Client: The target is a MoaD/ThiS family protein from Candidatus Lokiarchaeota archaeon, and the sequence shown may be one domain of it. The starting binder is a 74-residue minibinder.
Target sequence: MNIHTDPINSIRRLDMPKVRMKLLNMFRIDLGKKEVEYEGETMRDIISQFVEEHKDKIKPKLLDDGLLREENIILLNGRDIKYLDEYDTKVKEGDEIHLSIALGGG
Starting binder sequence: SPKVMLETAKRLVREVAKEVREQRGGGELTPEEREKIEEIVVRRVEKLGYLNDAEKEFVIEDVVFNVQYQLLYF

Folding the sequences together gives this model.
Amino acid sequence: MNIHTDPINSIRRLDMPKVRMKLLNMFRIDLGKKEVEYEGETMRDIISQFVEEHKDKIKPKLLDDGLLREENIILLNGRDIKYLDEYDTKVKEGDEIHLSIALGGG
Amino acid sequence: SPKVMLETAKRLVREVAKEVREQRGGGELTPEEREKIEEIVVRRVEKLGYLNDAEKEFVIEDVVFNVQYQLLYF
Repeated sequence: MNIHTDPINSIRRLDMPKVRMKLLNMFRIDLGKKEVEYEGETMRDIISQFVEEHKDKIKPKLLDDGLLREENIILLNGRDIKYLDEYDTKVKEGDEIHLSIALGGG
Repeated sequence: SPKVMLETAKRLVREVAKEVREQRGGGELTPEEREKIEEIVVRRVEKLGYLNDAEKEFVIEDVVFNVQYQLLYF
């Protein structure tokens, strides 16, 4: 049984949720981008790709083991993931993520 | 400049969050409250002569985001 080419598994992998990540504050300034897109099933999948792609431009103090430190603001559809399942939070096709540094909340 | 944009955003977040908090009862933000926050922020930023259009767009988005975050979580 080929894991990658099994029609059911391939459909699921090819249909992984695509999410938009809007960058605010220091992230927008330092990366020079307003928005990026990734495919994945969890916040961990999405954020790890973001960090891997952009770690040269992300200040090291904001990073923690390939992810972003807890003090950053990460919203999924307007809700802070701190009040969901954090990096284990599942995402859905068309979800919107906002990423900012903490100004008053950290 | 990035410094001016960030300082402007920080000041406006403080001012607008205070203004809106005095007029609401807490809890989740309604669509009407979100729209009002956006209107207030746009109106204040558009008057700032020291920002160009791209800088205004940045500040508006940053301020709206942070005002809503503060009202929900603080």
What does the binding site look like?

Consultant: It mixes greasy and polar ground. The target's strands offer Ile73, Leu75, His98 and Ser100; a helix offers Met26, Arg28 and Ile29; loops add Leu24, Asn25, Lys34, Asp80, Tyr83 and the tail around Leu103. The binder covers this with two helices. Helix 1 lays Pro2 and Leu6 on Ile29, while helix 3 supplies most of the contacts, from Glu57 to Tyr73. The structures and the binding outcomes discussed here are all computational predictions, not measurements.

Client: Start near the end of helix 3. What does Y73F do?

Consultant: The modelled interaction gets weaker, so the parent stays as it is. Binder Tyr73 touches target Asp80 and Tyr83 and hydrogen-bonds to the backbone of Asp80. Phe73 keeps both packing contacts but loses that bond, probably because it has no hydroxyl.

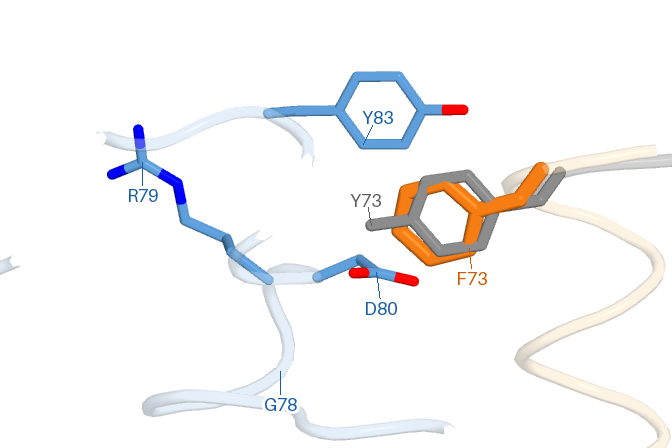
Close-up of Y73F, with the old side chain gray, the new one orange, and target residues Gly78, Arg79, Asp80 and Tyr83 blue. Each close-up shows one of several predicted models, with close polar atoms joined by dashes; a bond that most other predictions lack is treated as absent in the text.

Client: The next step joins M5V on helix 1 with E57S and E61K on helix 3.

Consultant: Together they are computed to be highly unfavorable, and none is kept. In the parent, Glu57 forms a salt bridge with target Lys34, and Glu61 pairs with Arg28 while resting on Leu24. Met5 only grazes Ile29. The model cannot place the triple mutant reliably, so there are no new contacts to read. A likely factor is charge: Lys61 would face Arg28, positive against positive. The three effects cannot be separated.

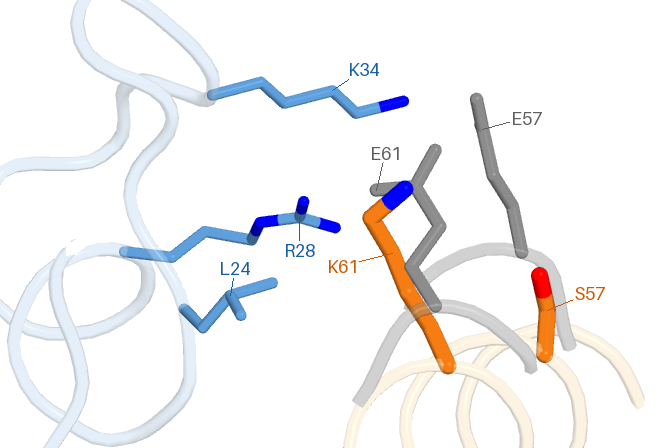
Close-up of E61K and E57S, with target residues Leu24, Arg28 and Lys34.

Client: And F65N, Y69W and Y73S, all on helix 3?

Consultant: The modelled interaction gets much weaker, and the parent is unchanged. Phe65 sits against Leu24, Ile73, Leu75, His98 and Ser100 of the target. Tyr69 covers Ile73 and Leu75 and hydrogen-bonds to Asp80, next to Tyr73's own contacts. No dependable pose emerges for the variant. Putting polar Asn65 where the site is largely greasy may contribute, but the step doesn't isolate it.

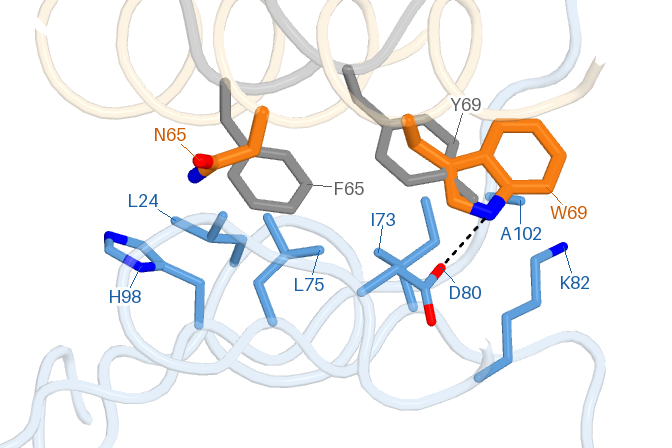
Close-up of Y69W and F65N, with target residues Leu24, Ile73, Leu75, Asp80, Lys82, His98 and Ala102.

Client: On helix 1, what about L6K?

Consultant: It is computed to be unfavorable, so Leu6 remains. Leu6 rests on target Ile29; Lys6 gives that up and only brushes Met26. A charged side chain is presumably a poor match for these greasy neighbors.

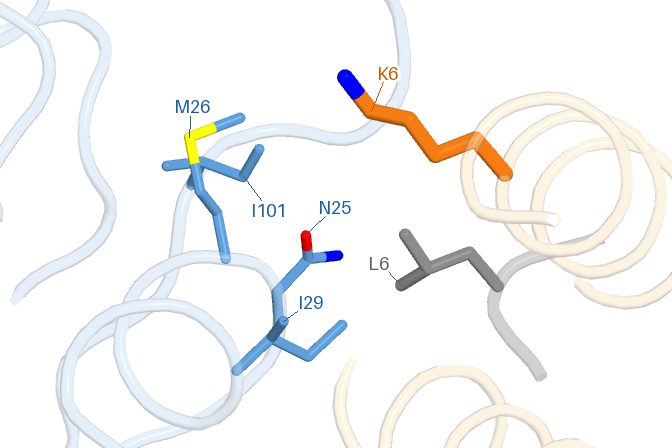
Close-up of L6K, with target residues Asn25, Met26, Ile29 and Ile101.

Client: Now a single mutation at the middle of helix 3: F65M.

Consultant: The modelled interaction gets weaker, and the parent keeps Phe65. Met65 still reaches Leu24, Leu75 and His98 but loses Ile73 and Ser100. Leu6 picks up Asn25, which doesn't make up the difference. Met is greasy too, so the likely shortfall is the missing aromatic ring.

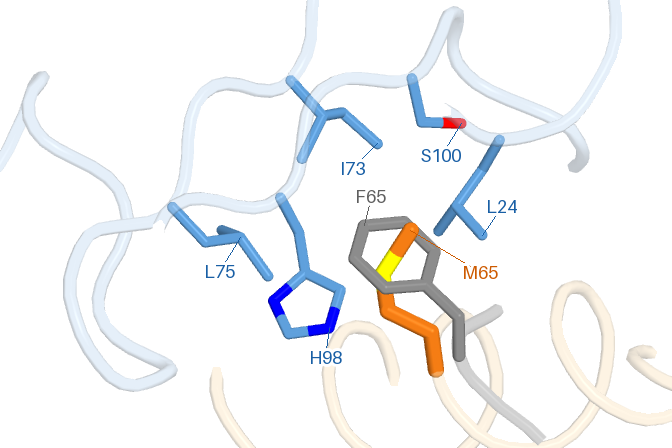
Close-up of F65M, with target residues Leu24, Ile73, Leu75, His98 and Ser100.

Client: Then D62N with N66Q, one helical turn apart on helix 3.

Consultant: The modelled interaction gets stronger, and both mutations enter the parent. Asp62 hydrogen-bonds to target Asn25; Asn62 bonds to that residue's backbone instead. Asn66 merely packs against Leu103, whereas Gln66 also touches Ala102 and hydrogen-bonds to the backbones of Ile101 and Leu103. Lys10 gains Gly104. Gln's longer polar side chain plausibly helps it reach the tail, though the pair was only tested together.

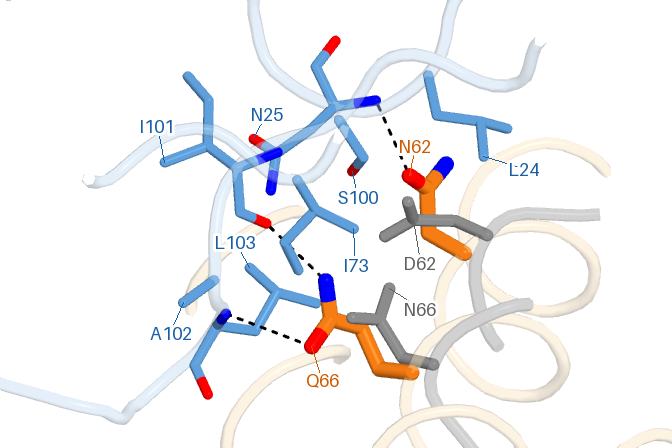
Close-up of N66Q and D62N, with target residues Leu24, Asn25, Ile73, Ser100, Ile101, Ala102 and Leu103.

Client: What if E57D, N62D and Q66F are made on that new parent?

Consultant: They are computed to be highly unfavorable as a set, and the parent stands. The set returns position 62 to Asp, shortens the acid at 57 and replaces Gln66 with an aromatic ring. The model settles on no trustworthy arrangement. Phe66 cannot make Gln66's side-chain hydrogen bonds to the tail, which may be part of the loss, but the blame can't be divided.

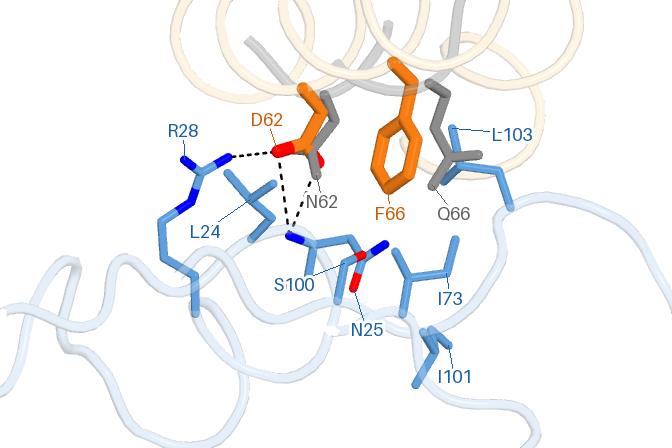
Close-up of Q66F and N62D, with target residues Leu24, Asn25, Arg28, Ile73, Ser100, Ile101 and Leu103.

Client: P2K and A9N on helix 1, with E61Q on helix 3?

Consultant: The modelled interaction gets much weaker, and all three are dropped. Pro2 had been resting on Ile29, Ala9 grazing Leu103, and Glu61 pairing with Arg28. The variant's position is too uncertain to compare contacts. Gln61 is neutral, so losing the charge pairing is one plausible cause among three mutations.

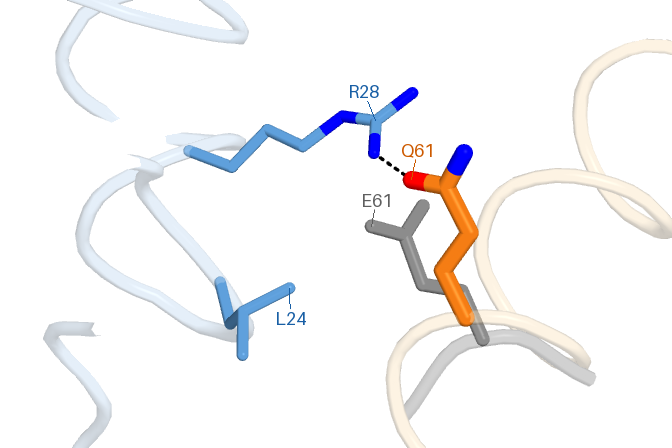
Close-up of E61Q, with target residues Leu24 and Arg28.

Client: Position 9 again, alone this time: A9V.

Consultant: It is computed to be highly favorable, and Val9 joins the parent. Val9 itself makes only light contact with target Asn25 and Leu103, but nearby Val13 now packs on Leu103. Against that, Gln66 loses Ala102 and its bond to the Leu103 backbone, and Lys10 loses Gly104. A little more greasy surface facing Leu103 may help, yet the contacts don't fully account for so large a gain.

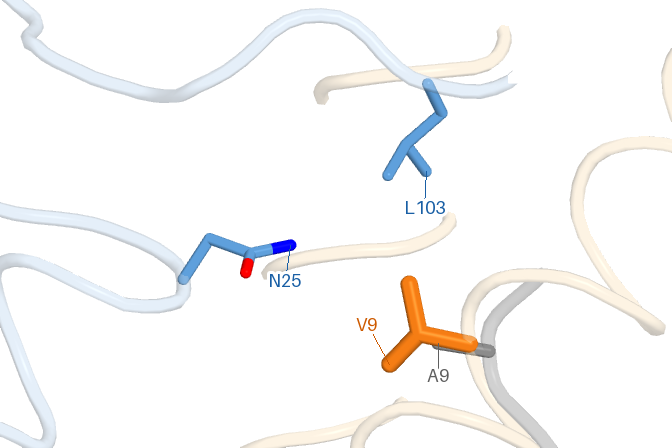
Close-up of A9V, with target residues Asn25 and Leu103.

Client: Next, P2A and K10A on helix 1, plus F74Q in the end loop.

Consultant: The modelled interaction gets stronger, and all three are carried forward. Ala2 still packs on Ile29. Ala10 only skims Leu103, where Lys10 had packed, and position 74 has no steady target contact before or after. Leu6 even loses Met26 and Ile29. The contacts therefore don't explain the gain, and no single mutation can claim it.

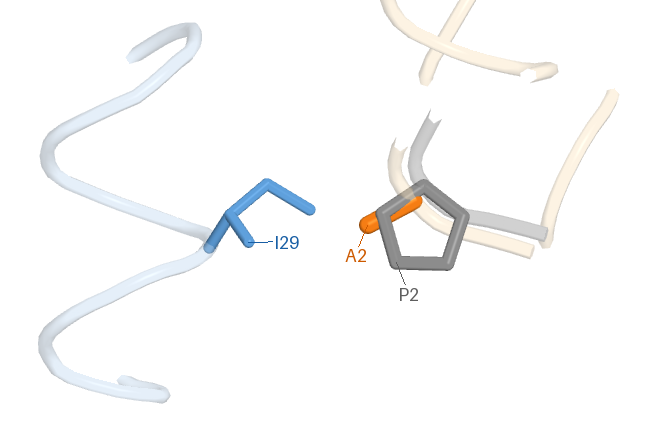
Close-up of P2A, with target residue Ile29.

Client: And E61M, Q70M and Y73I, all on helix 3?

Consultant: Together they are computed to be highly unfavorable, so the parent holds. Glu61 and Tyr73 have the polar partners already described, Arg28 and the Asp80 backbone; Gln70 lightly touches Leu103 and Gly104. The combination yields no pose worth reading. Met61 and Ile73 can't replace those polar links, a reasonable but unproven explanation.

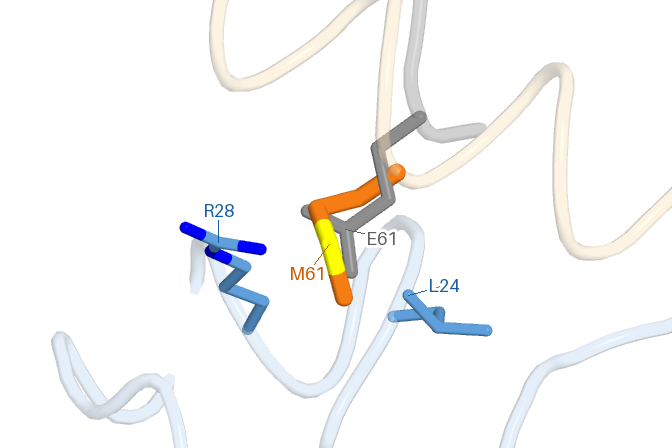
Close-up of E61M, with target residues Leu24 and Arg28.

Client: Position 62 by itself: N62L?

Consultant: The modelled interaction gets much weaker, and Asn62 stays. It packs on Leu24 and hydrogen-bonds to the Asn25 backbone. Leu62 touches Asn25 but loses that bond, presumably because its side chain has no polar atoms. Nearby, Leu6 loses Asn25, Glu61 loses Leu24, and Gln66 loses its bond to the Ile101 backbone.

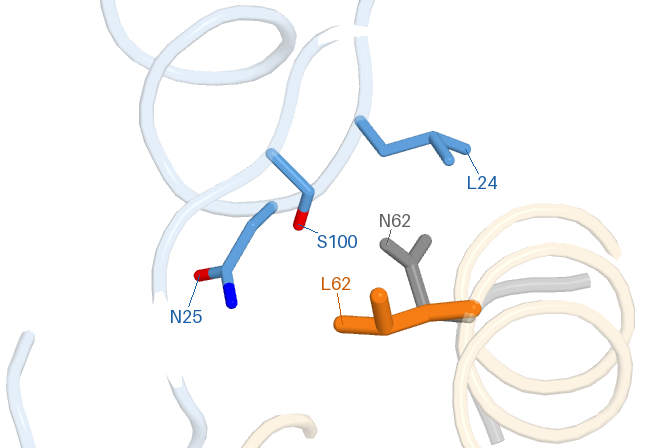
Close-up of N62L, with target residues Leu24, Asn25 and Ser100.

Client: What about N62Y together with E61D?

Consultant: This pair is computed to be highly unfavorable and isn't kept, even though Tyr62 gains contacts. It packs on Leu24, Asn25 and Leu103 and hydrogen-bonds to Asn25 and Ser100; Val9 and Ala10 also pack on Leu103. Asp61 keeps the salt bridge with Arg28 but loses Leu24. Meanwhile Ala2 leaves Ile29, and both Leu6 and Phe58 leave Asn25. Perhaps the bulky Tyr upsets its neighbors, but the contact list alone wouldn't foretell this result.

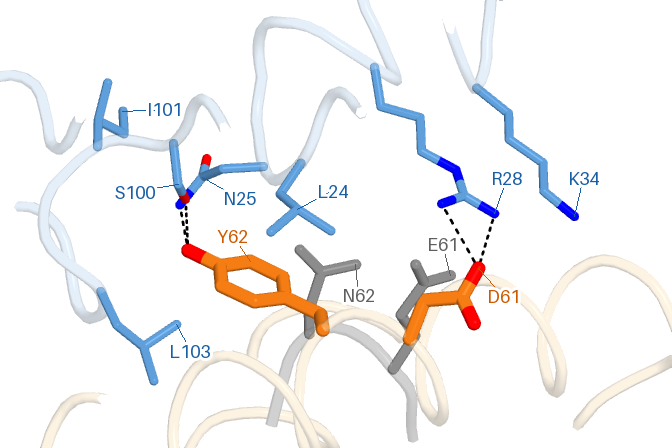
Close-up of N62Y and E61D, with target residues Leu24, Asn25, Arg28, Lys34, Ser100, Ile101 and Leu103.

Client: F58W, toward the start of helix 3, swaps one aromatic for another.

Consultant: The modelled interaction gets much weaker, so Phe58 remains. Phe58 packs on Asn25, Arg28 and Ile29; Trp58 keeps Asn25 and Ile29 but loses Arg28. Leu6 trades Asn25 for Met26. Trp's larger size may suit this spot poorly, though these modest shifts don't fully explain the drop.

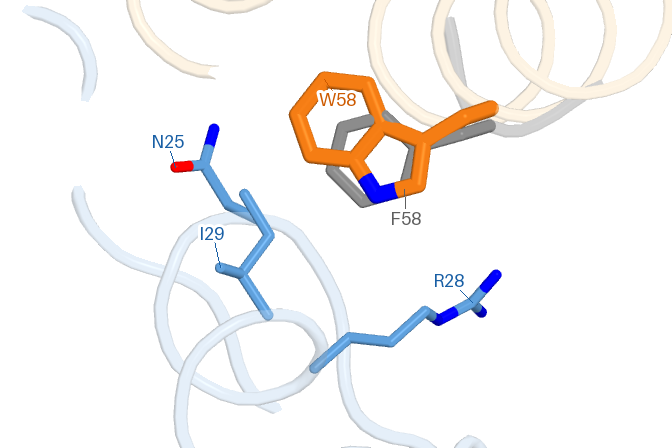
Close-up of F58W, with target residues Asn25, Arg28 and Ile29.

Client: F65D with Q70E?

Consultant: They are computed to be highly unfavorable, and neither is adopted. Phe65 fills the greasy patch between Leu24 and the strands, and the altered binder has no reliable placement there. A negative charge at 65 is a likely problem, but Q70E changes at the same time.

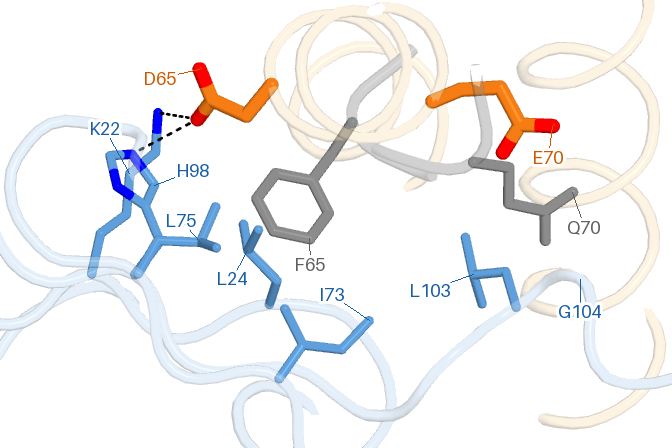
Close-up of F65D and Q70E, with target residues Lys22, Leu24, Ile73, Leu75, His98, Leu103 and Gly104.

Client: F58R with E61A?

Consultant: The modelled interaction gets much weaker, and the parent is retained. Arg58 would bring positive charge near target Arg28, while Ala61 removes the acid that pairs with it. Both plausibly hurt. The model offers no firm pose, so their shares remain unknown.

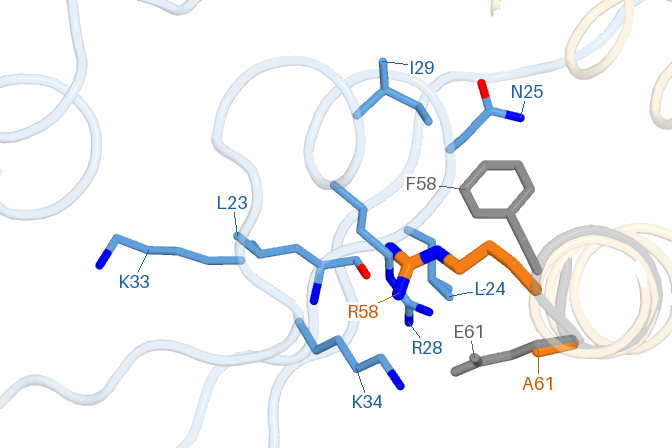
Close-up of F58R and E61A laid onto the earlier design's pose, with target residues Leu23, Leu24, Asn25, Arg28, Ile29, Lys33 and Lys34.

Client: And Y69M alone?

Consultant: It is computed to be highly unfavorable, and Tyr69 stays. Tyr69 combines packing on Ile73, Leu75 and Asp80 with a hydrogen bond to Asp80. Met69 is greasy but has no hydroxyl or ring, which probably matters, although the variant's pose is too unsure to confirm it.

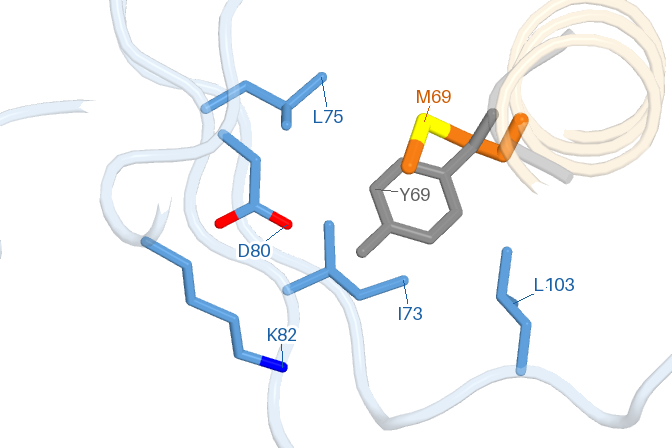
Close-up of Y69M, with target residues Ile73, Leu75, Asp80, Lys82 and Leu103.

Client: Which design comes out best overall?

Consultant: The parent carrying P2A, A9V, K10A, D62N, N66Q and F74Q. Its modelled interaction is much stronger than the starting design's, and its predicted interface is confident.
Final binder sequence: SAKVMLETVARLVREVAKEVREQRGGGELTPEEREKIEEIVVRRVEKLGYLNDAEKEFVIENVVFQVQYQLLYQ

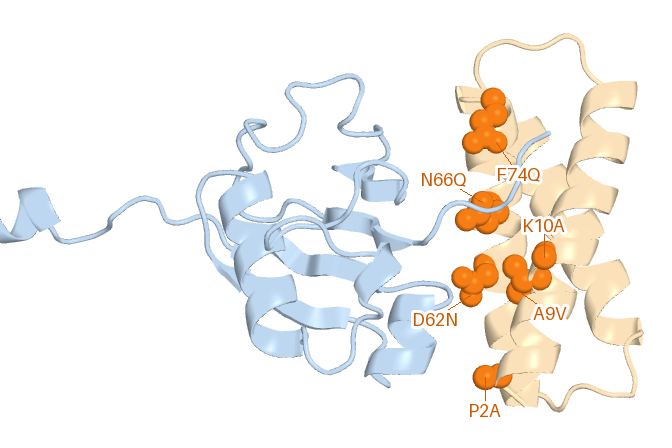
The whole final complex, with the target pale blue, the binder pale orange, and side chains that differ from the start shown as orange spheres.

Client: So what does this target want from a binder?

Consultant: The predictions favor a helix 3 that mixes greasy and polar roles. Phe65 belongs against Leu24 and the strands: Met is weaker there, and Asn and Asp fail in combinations. Phe58 suits Asn25, Arg28 and Ile29 better than Trp does. Tyr69 and Tyr73 should keep both ring and hydroxyl near Asp80.

Between them, Asn62 is favored for reaching the Asn25 backbone, and Leu is a poor substitute. Gln66 looks good for the tail's backbone, though its gain came jointly with Asn62. Glu61 seems worth keeping opposite Arg28; every replacement fared badly, but always alongside other mutations.

On helix 1, the predictions favor Leu rather than Lys at 6, and Val at 9, with Val13 nearby on Leu103. Ala at 2 and 10 is acceptable, its separate benefit unknown. What to avoid is charge on the greasy patches, probably also positive charge near Arg28, and judging a mutation by its number of contacts, since Tyr62 gains several in a pair that is still predicted to bind far worse.